Client: The target is small ribosomal subunit protein bS16 from Syntrophus aciditrophicus: MAVKIRLARMGAKKKPFYRIVVSDSESPRDGRFLEIVGNYDPGKDPAEVNVKESRLLEWLSKGAKPTLTVSQLLQKKGIKVGA

The starting binder is this nanobody: EVQLVESGGGLVQPGGSLRLSCAASGRTDYSIRMAWYRQAPGKGRELVAGIYAEGSTEYADSVKGRFTISRDNAKNTLYLQMNSLRPEDTAVYYCVATRLRVDSSKGIVAGYTEYWGQGTLVTVSS

Backbone model:
């Protein structure tokens, strides 16, 4: 069973809004997820990215794999200490 | 790589206070959590307090209300204020930094790495 950290589209047809979710890779793309660990609103300026970092770390410790898109969001957010 | 140096440990009487410091250097970017762990004689290492990059904190039940974790990002320094110390707080205290590990060739987050300091001894005794 593979666990992924991915975007789940939520917003209106032309107003996309995303949750950052942990899901079983075999789940339907619009199906149930294991946990919501953040959100991404590309419609804001600047784009809004919020991450529940304690939950993210816990799922990473259990072997969850972020998708490339989520990985890019995490890197752009620049989770830093003292920079 | 991240280097962590703890200081502030020592001998203190029950009810006393100490403030631990941890100076971080090297590659401190992408650190998702800074934390204090402790290891009492004959026991395993346990989380004492943690602070996440977004600012939230967590504490072991045994230290809630007595210990406060904080940081100074400008100085890359983590602190642990320990009040109302008890003999059971006697342990070696470690500063730990957790960084996200990124596969640089693919840009995929592939896990995390923990960096540990050498530890500072706190002894609470009459």
């Amino acid at each position: 069973m593979a666990v992924k950290i991915r975007l789940a589209r939520m917003g209106a047809k032309k107003k996309p809004f995303y949750r950052i979710v942990v899901s079983d890779s075999e789940s339907p793309r619009d199906g149930r997820f294991l946990e919501i660990v953040g959100n991404y609103d590309p419609g804001k300026d600047p784009a809004e990215v919020n991450v529940k970092e304690s939950r993210l770390l816990e799922w990473l410790s259990k072997g969850a794999k972020p998708t490339l898109t989520v990985s890019q969001l995490l890197q752009k957010k620049g989770i830093k200490v003292g920079a | 790589e991240v280097q962590l140096v703890e200081s502030g440990g020592g001998l203190v009487q029950p009810g006393g206070s100490l403030r631990l410091s941890c100076a971080a250097s090297g590659r401190t970017d992408y650190s998702i959590r800074m934390a204090w762990y402790r290891q009492a004689p004959g026991k395993g290492r346990e989380l004492v307090a943690g602070i996440y990059a977004e600012g939230s904190t967590e504490y072991a039940d045994s230290v809630k209300g007595r210990f406060t974790i904080s940081r100074d990002n400008a100085k890359n320094t983590l602190y642990l204020q320990m009040n109302s110390l008890r003999p059971e707080d006697t342990a070696v205290y470690y500063c730990v930094a957790t960084r996200l590990r990124v596969d640089s060739s693919k840009g995929i987050v592939a896990g995390y790495t923990e960096y540990w300091g050498q530890g500072t001894l706190v002894t609470v005794s009459s």

How does it sit on the target?

Consultant: All structures and binding outcomes here are computational estimates, and none has been measured. Numbering runs sequentially along each chain, with no antibody scheme. The binder's CDR1 and CDR2 loops meet a target helix at E53, S54 and L57. CDR3 continues along that helix to L60 and S61, and reaches the target's P66 and a second helix bearing L68, S71 and Q75. This is our first baseline.

Client: In what direction, if any, would I32->H move binding?

Consultant: Sharply downward, by prediction. In CDR1, I32 rests against the target's E53 and L57. Histidine is flatter and more polar, so it probably suits the leucine less well, though the mutant has no reliable pose to confirm that. The baseline stays.

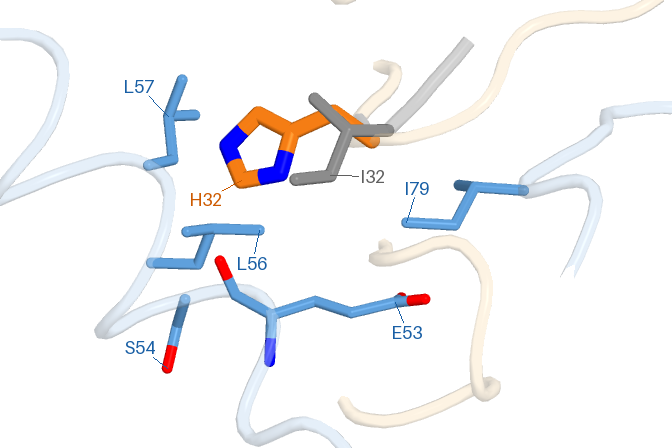
I32->H laid onto the baseline pose near target E53 and L57, with the old side chain gray, the new one orange and target residues blue. Here and below, any dashes link polar atoms that lie close in one sampled model; the text counts only contacts that most of the models share.

Client: How does a mutant with V109->G and Y112->P compare with the baseline?

Consultant: It is predicted to bind far more weakly. Both positions are in CDR3: V109 contacts the target's L60, P66 and S71, while Y112 covers L57, L60 and S61. The substitutions remove nonpolar bulk and could disturb the loop's shape. No dependable pose emerges, and their effects can't be separated.

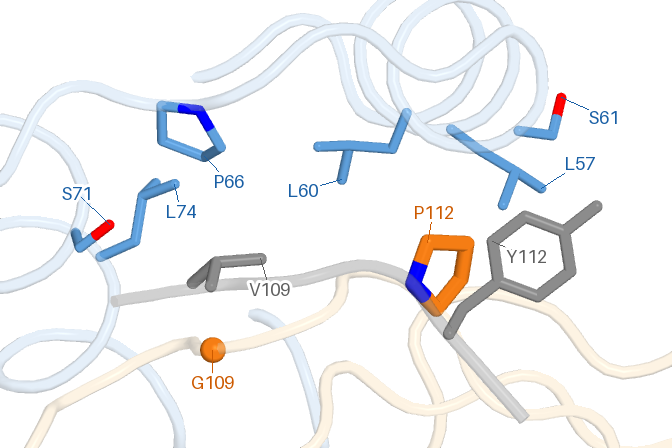
V109->G and Y112->P beside target L57, L60, S61, P66 and S71.

Client: Is R33->K harmful or helpful?

Consultant: Harmful, the prediction suggests. R33 in CDR1 lies against the target's L57. Lysine keeps the positive charge, so arginine's reach or flat guanidinium group may be what matters. Where the lysine would sit is uncertain.

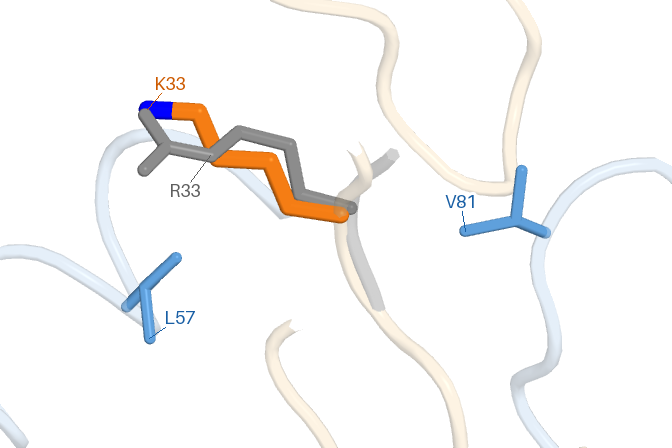
R33->K near target L57 and V81.

Client: Are D29->W and V109->L tolerated together without loss of affinity?

Consultant: No, predicted affinity is lost. D29 in CDR1 only grazes the target's I79 and K80, whereas V109 sits among L60, P66 and S71. Either larger side chain might crowd the interface, but with no trustworthy pose I can't say which.

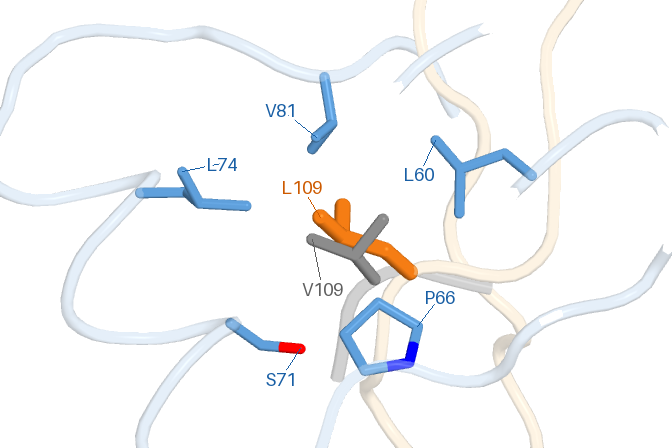
V109->L among target L60, P66, S71 and L74.

Client: With Y30->E, would the binder hold the target more firmly?

Consultant: Yes, more firmly as modelled, and this becomes the baseline. Y30 in CDR1 brushes the target's Q75, G78 and I79, and glutamate touches G78, I79 and V81 just as lightly. These contacts don't explain the gain. A negative charge near the target's K80 might help, but no salt bridge appears.

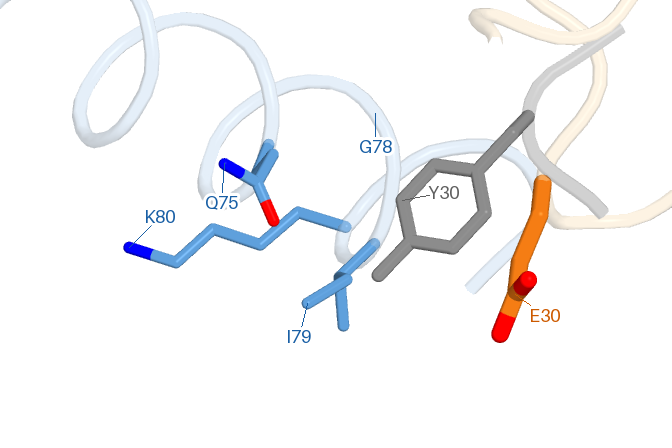
Y30->E near target Q75, G78, I79 and K80.

Client: Which way, if any, would I32->N move binding from that new baseline?

Consultant: A long way down, in the prediction. Asparagine is close to isoleucine in size, but offers a polar amide where hydrocarbon meets the target's E53 and L57. Lost nonpolar packing is a plausible cause, although the mutant can't be placed with confidence.

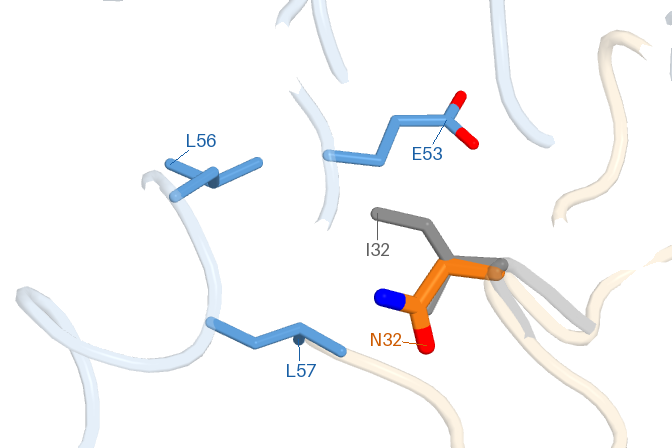
I32->N laid onto the baseline pose near target E53, L56 and L57.

Client: Describe how the mutant with E54->S and V109->G binds relative to the baseline.

Consultant: Its computed binding is much weaker, with no settled pose. E54 in CDR2 contacts the target's E53, including through a backbone hydrogen bond, despite their like charges. Serine would remove that repulsion, but glycine strips away V109's packing against the target's L60, P66, S71 and L74. Both mutants containing V109->G fare badly, which casts suspicion on it without isolating it.

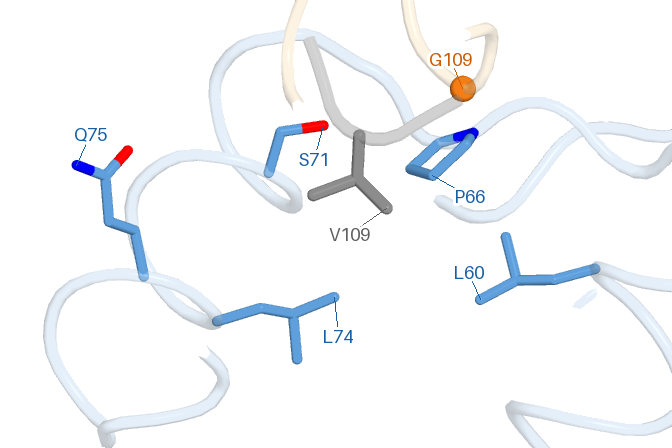
V109->G beside target L60, P66, S71 and L74.

Client: Does I32->R help or harm?

Consultant: It is predicted to do great harm. Arginine could in principle pair with the target's E53, yet no convincing complex forms. A long, charged side chain seems a poor replacement for isoleucine's compact fit against E53 and L57.

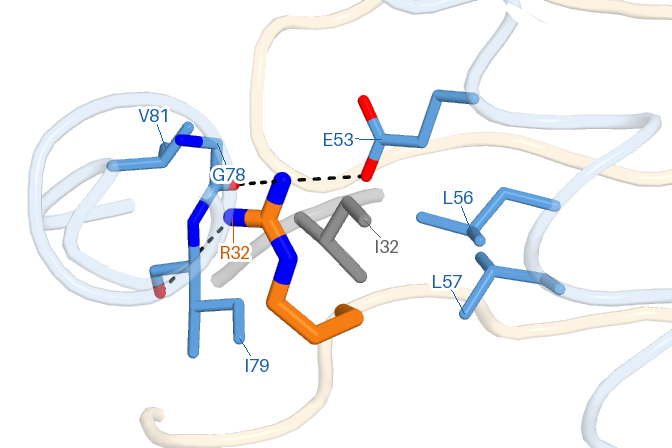
I32->R near target E53, L56, L57 and I79.

Client: Can the binder take A53->S and K106->G without losing affinity?

Consultant: Yes, and predicted affinity even improves, so both join the baseline. In CDR2, S53 keeps alanine's backbone hydrogen bond to the target's E53 and adds another, as a hydroxyl beside a carboxylate can. The binder's E54 also gains one to that residue's backbone.

In CDR3, K106 only skims the target's L68, whereas G106 makes a backbone hydrogen bond to Q75, replacing the one from the binder's G107. Glycine's flexibility may let the loop resettle: I108 moves from target L68 to P66, and L100 gains target L60. Meanwhile, I32 loses contact with target L57. Neither substitution can take the credit alone.

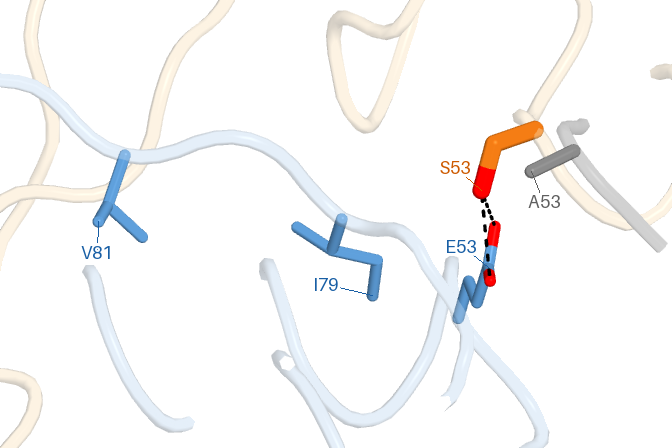
A53->S with target E53, I79 and V81.

Client: Would adding I32->N and G107->Y give a firmer hold?

Consultant: No, a far looser one is expected. I32 still leans on the target's E53, while G107 in CDR3 just reaches L68 and S71. The mutant's pose is unresolved. I32->N fares badly alone in the earlier baseline and could account for this, so we learn little about the tyrosine.

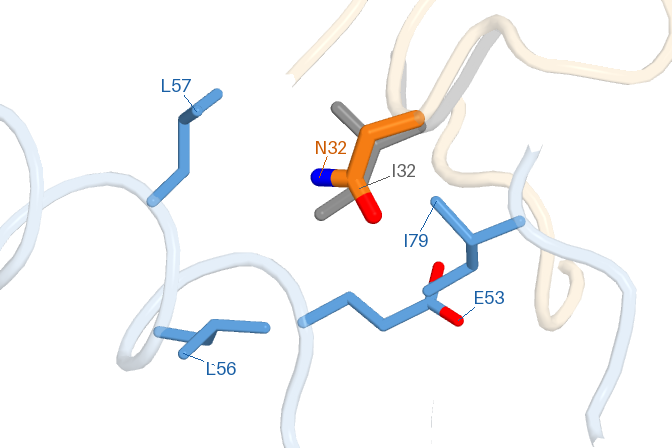
I32->N laid onto the baseline pose beside target E53, L57 and I79.

Client: In what direction, if any, would I32->K with A110->S shift binding?

Consultant: Steeply downward, as computed. Lysine puts a charge where I32 meets the target's E53, and serine adds a hydroxyl where A110 in CDR3 lies against the target's G63. Earlier results make the lysine the likelier cause, but there is no reliable pose, and the serine isn't tested alone.

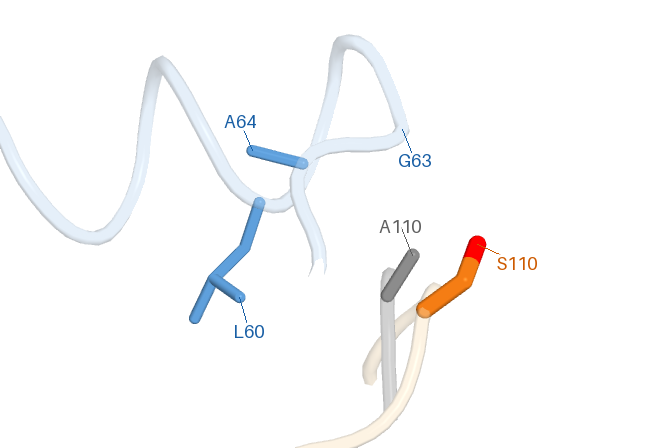
A110->S laid onto the baseline pose near target L60, G63 and A64.

Client: How does the mutant carrying E54->H and I108->W compare?

Consultant: It binds far more weakly in the prediction. In this baseline, I108 nestles among the target's L60, P66, S71 and L74, the patch V109 occupies in earlier designs. Tryptophan may be too large there. Histidine removes a like charge but could disturb E54's hydrogen bonds with the target's E53. Without a credible pose, either could be responsible.

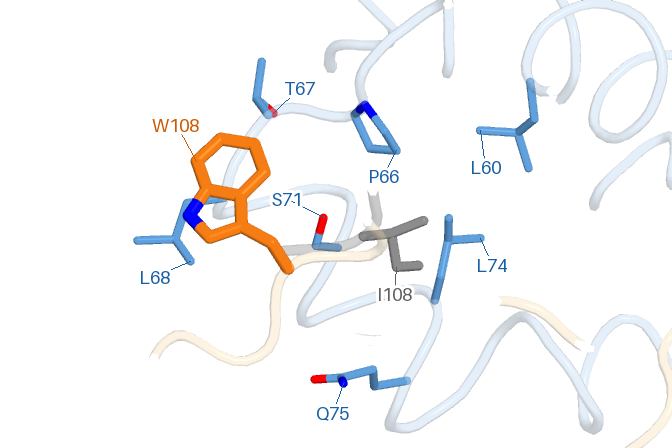
I108->W among target L60, P66, S71 and L74.

Client: Is L100->H helpful or harmful?

Consultant: Very harmful, going by the prediction. L100 in CDR3 contacts the target's L60 and I79, and its backbone hydrogen-bonds to that of G82. A polar ring presumably suits those aliphatic neighbours poorly, though the mutant's own contacts are uncertain.

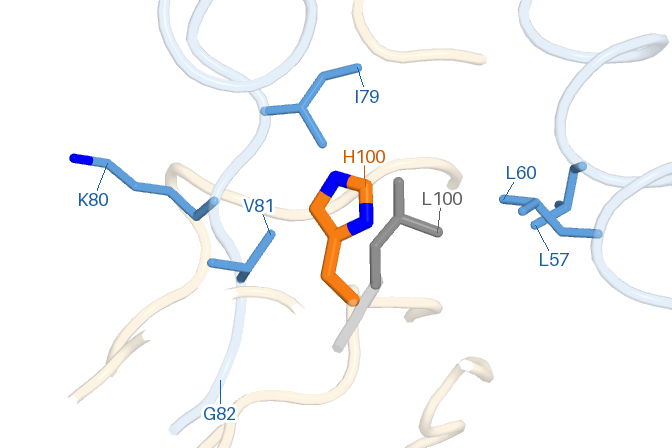
L100->H laid onto the baseline pose near target L60, I79 and G82.

Client: Is E30->S tolerated?

Consultant: Yes, with predicted affinity about unchanged. Both side chains lie against the target's K80, and the binder's I32 regains target L57. A negative charge therefore seems unnecessary here, and the earlier gain may owe more to removing tyrosine. The baseline keeps E30.

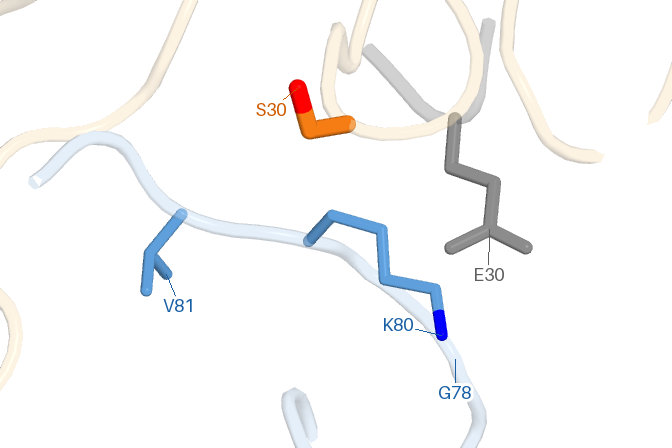
E30->S beside target G78, K80 and V81.

Client: Would the binder grip more firmly with G107->Q?

Consultant: Yes, more firmly by prediction, and it is carried forward. Glycine hardly reaches the target's L68 and S71. Glutamine lies against L68 and hydrogen-bonds to the backbone of P66, so its length and amide both appear useful. Elsewhere, the binder's E30 gains a backbone hydrogen bond with target K80, while R99 and I108 pick up target V81 and Q75, respectively.

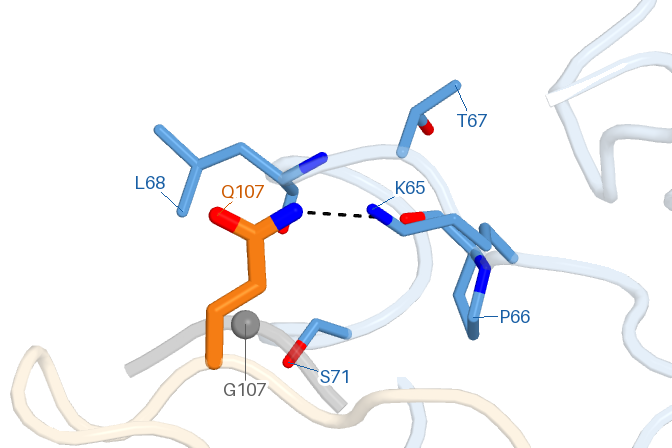
G107->Q near target P66, L68 and S71.

Client: Which way, if any, would Y52->N take binding?

Consultant: Far downward, as modelled, so the baseline stands. Y52 in CDR2 spans the target's E53 and S54, while the smaller asparagine reaches only E53. The binder's E54 loses its hydrogen bonds to E53, and R33 loses target L57. A new salt bridge from E54 to target K77 evidently doesn't compensate. The ring may help hold both loops against the helix.

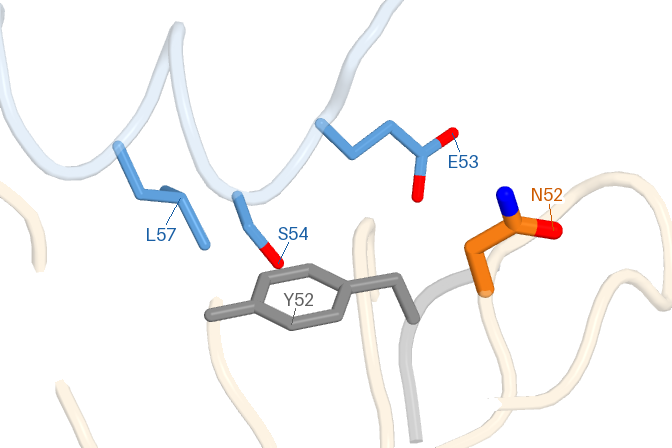
Y52->N beside target E53, S54 and L57.

Client: Which design is best overall?

Consultant: The one with Y30->E, A53->S, K106->G and G107->Q, which has a confidently modelled interface and is predicted to bind far better than the start: EVQLVESGGGLVQPGGSLRLSCAASGRTDESIRMAWYRQAPGKGRELVAGIYSEGSTEYADSVKGRFTISRDNAKNTLYLQMNSLRPEDTAVYYCVATRLRVDSSGQIVAGYTEYWGQGTLVTVSS

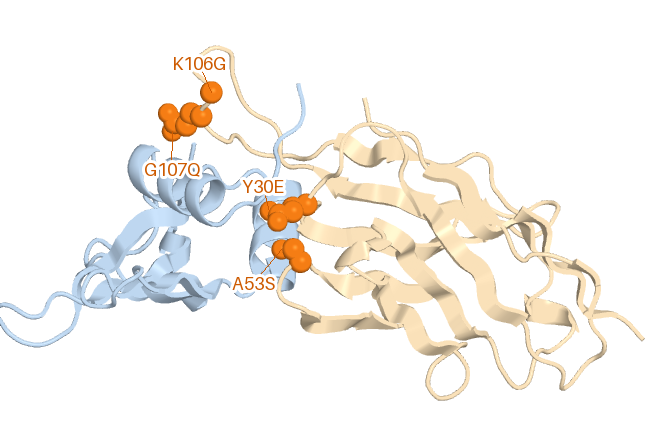
The final complex, with the target pale blue, the binder pale orange and the side chains that differ from the start as orange spheres.

Client: So what does this target want from a binder?

Consultant: The predictions favor nonpolar packing bordered by hydrogen bonds. In CDR3, that means aliphatic side chains: L100 against the target's L60 and I79, and I108 among its P66, L74 and V81. The binder's R33 and Y112 cover target L57.

Around the target's E53, they favor a compact hydrophobic residue at binder position 32 and the aromatic Y52. A small hydroxyl at 53 and glycine at 106 are favored as a pair. Glutamine at 107 adds a hydrogen bond to the target's backbone, while position 30 accepts glutamate or serine.

They argue against polar or charged residues at binder position 32, histidine at 100, asparagine at 52 and even lysine at 33. Tryptophan at 108, glycine or leucine at 109 and proline at 112 also look risky, though that evidence comes only from paired substitutions.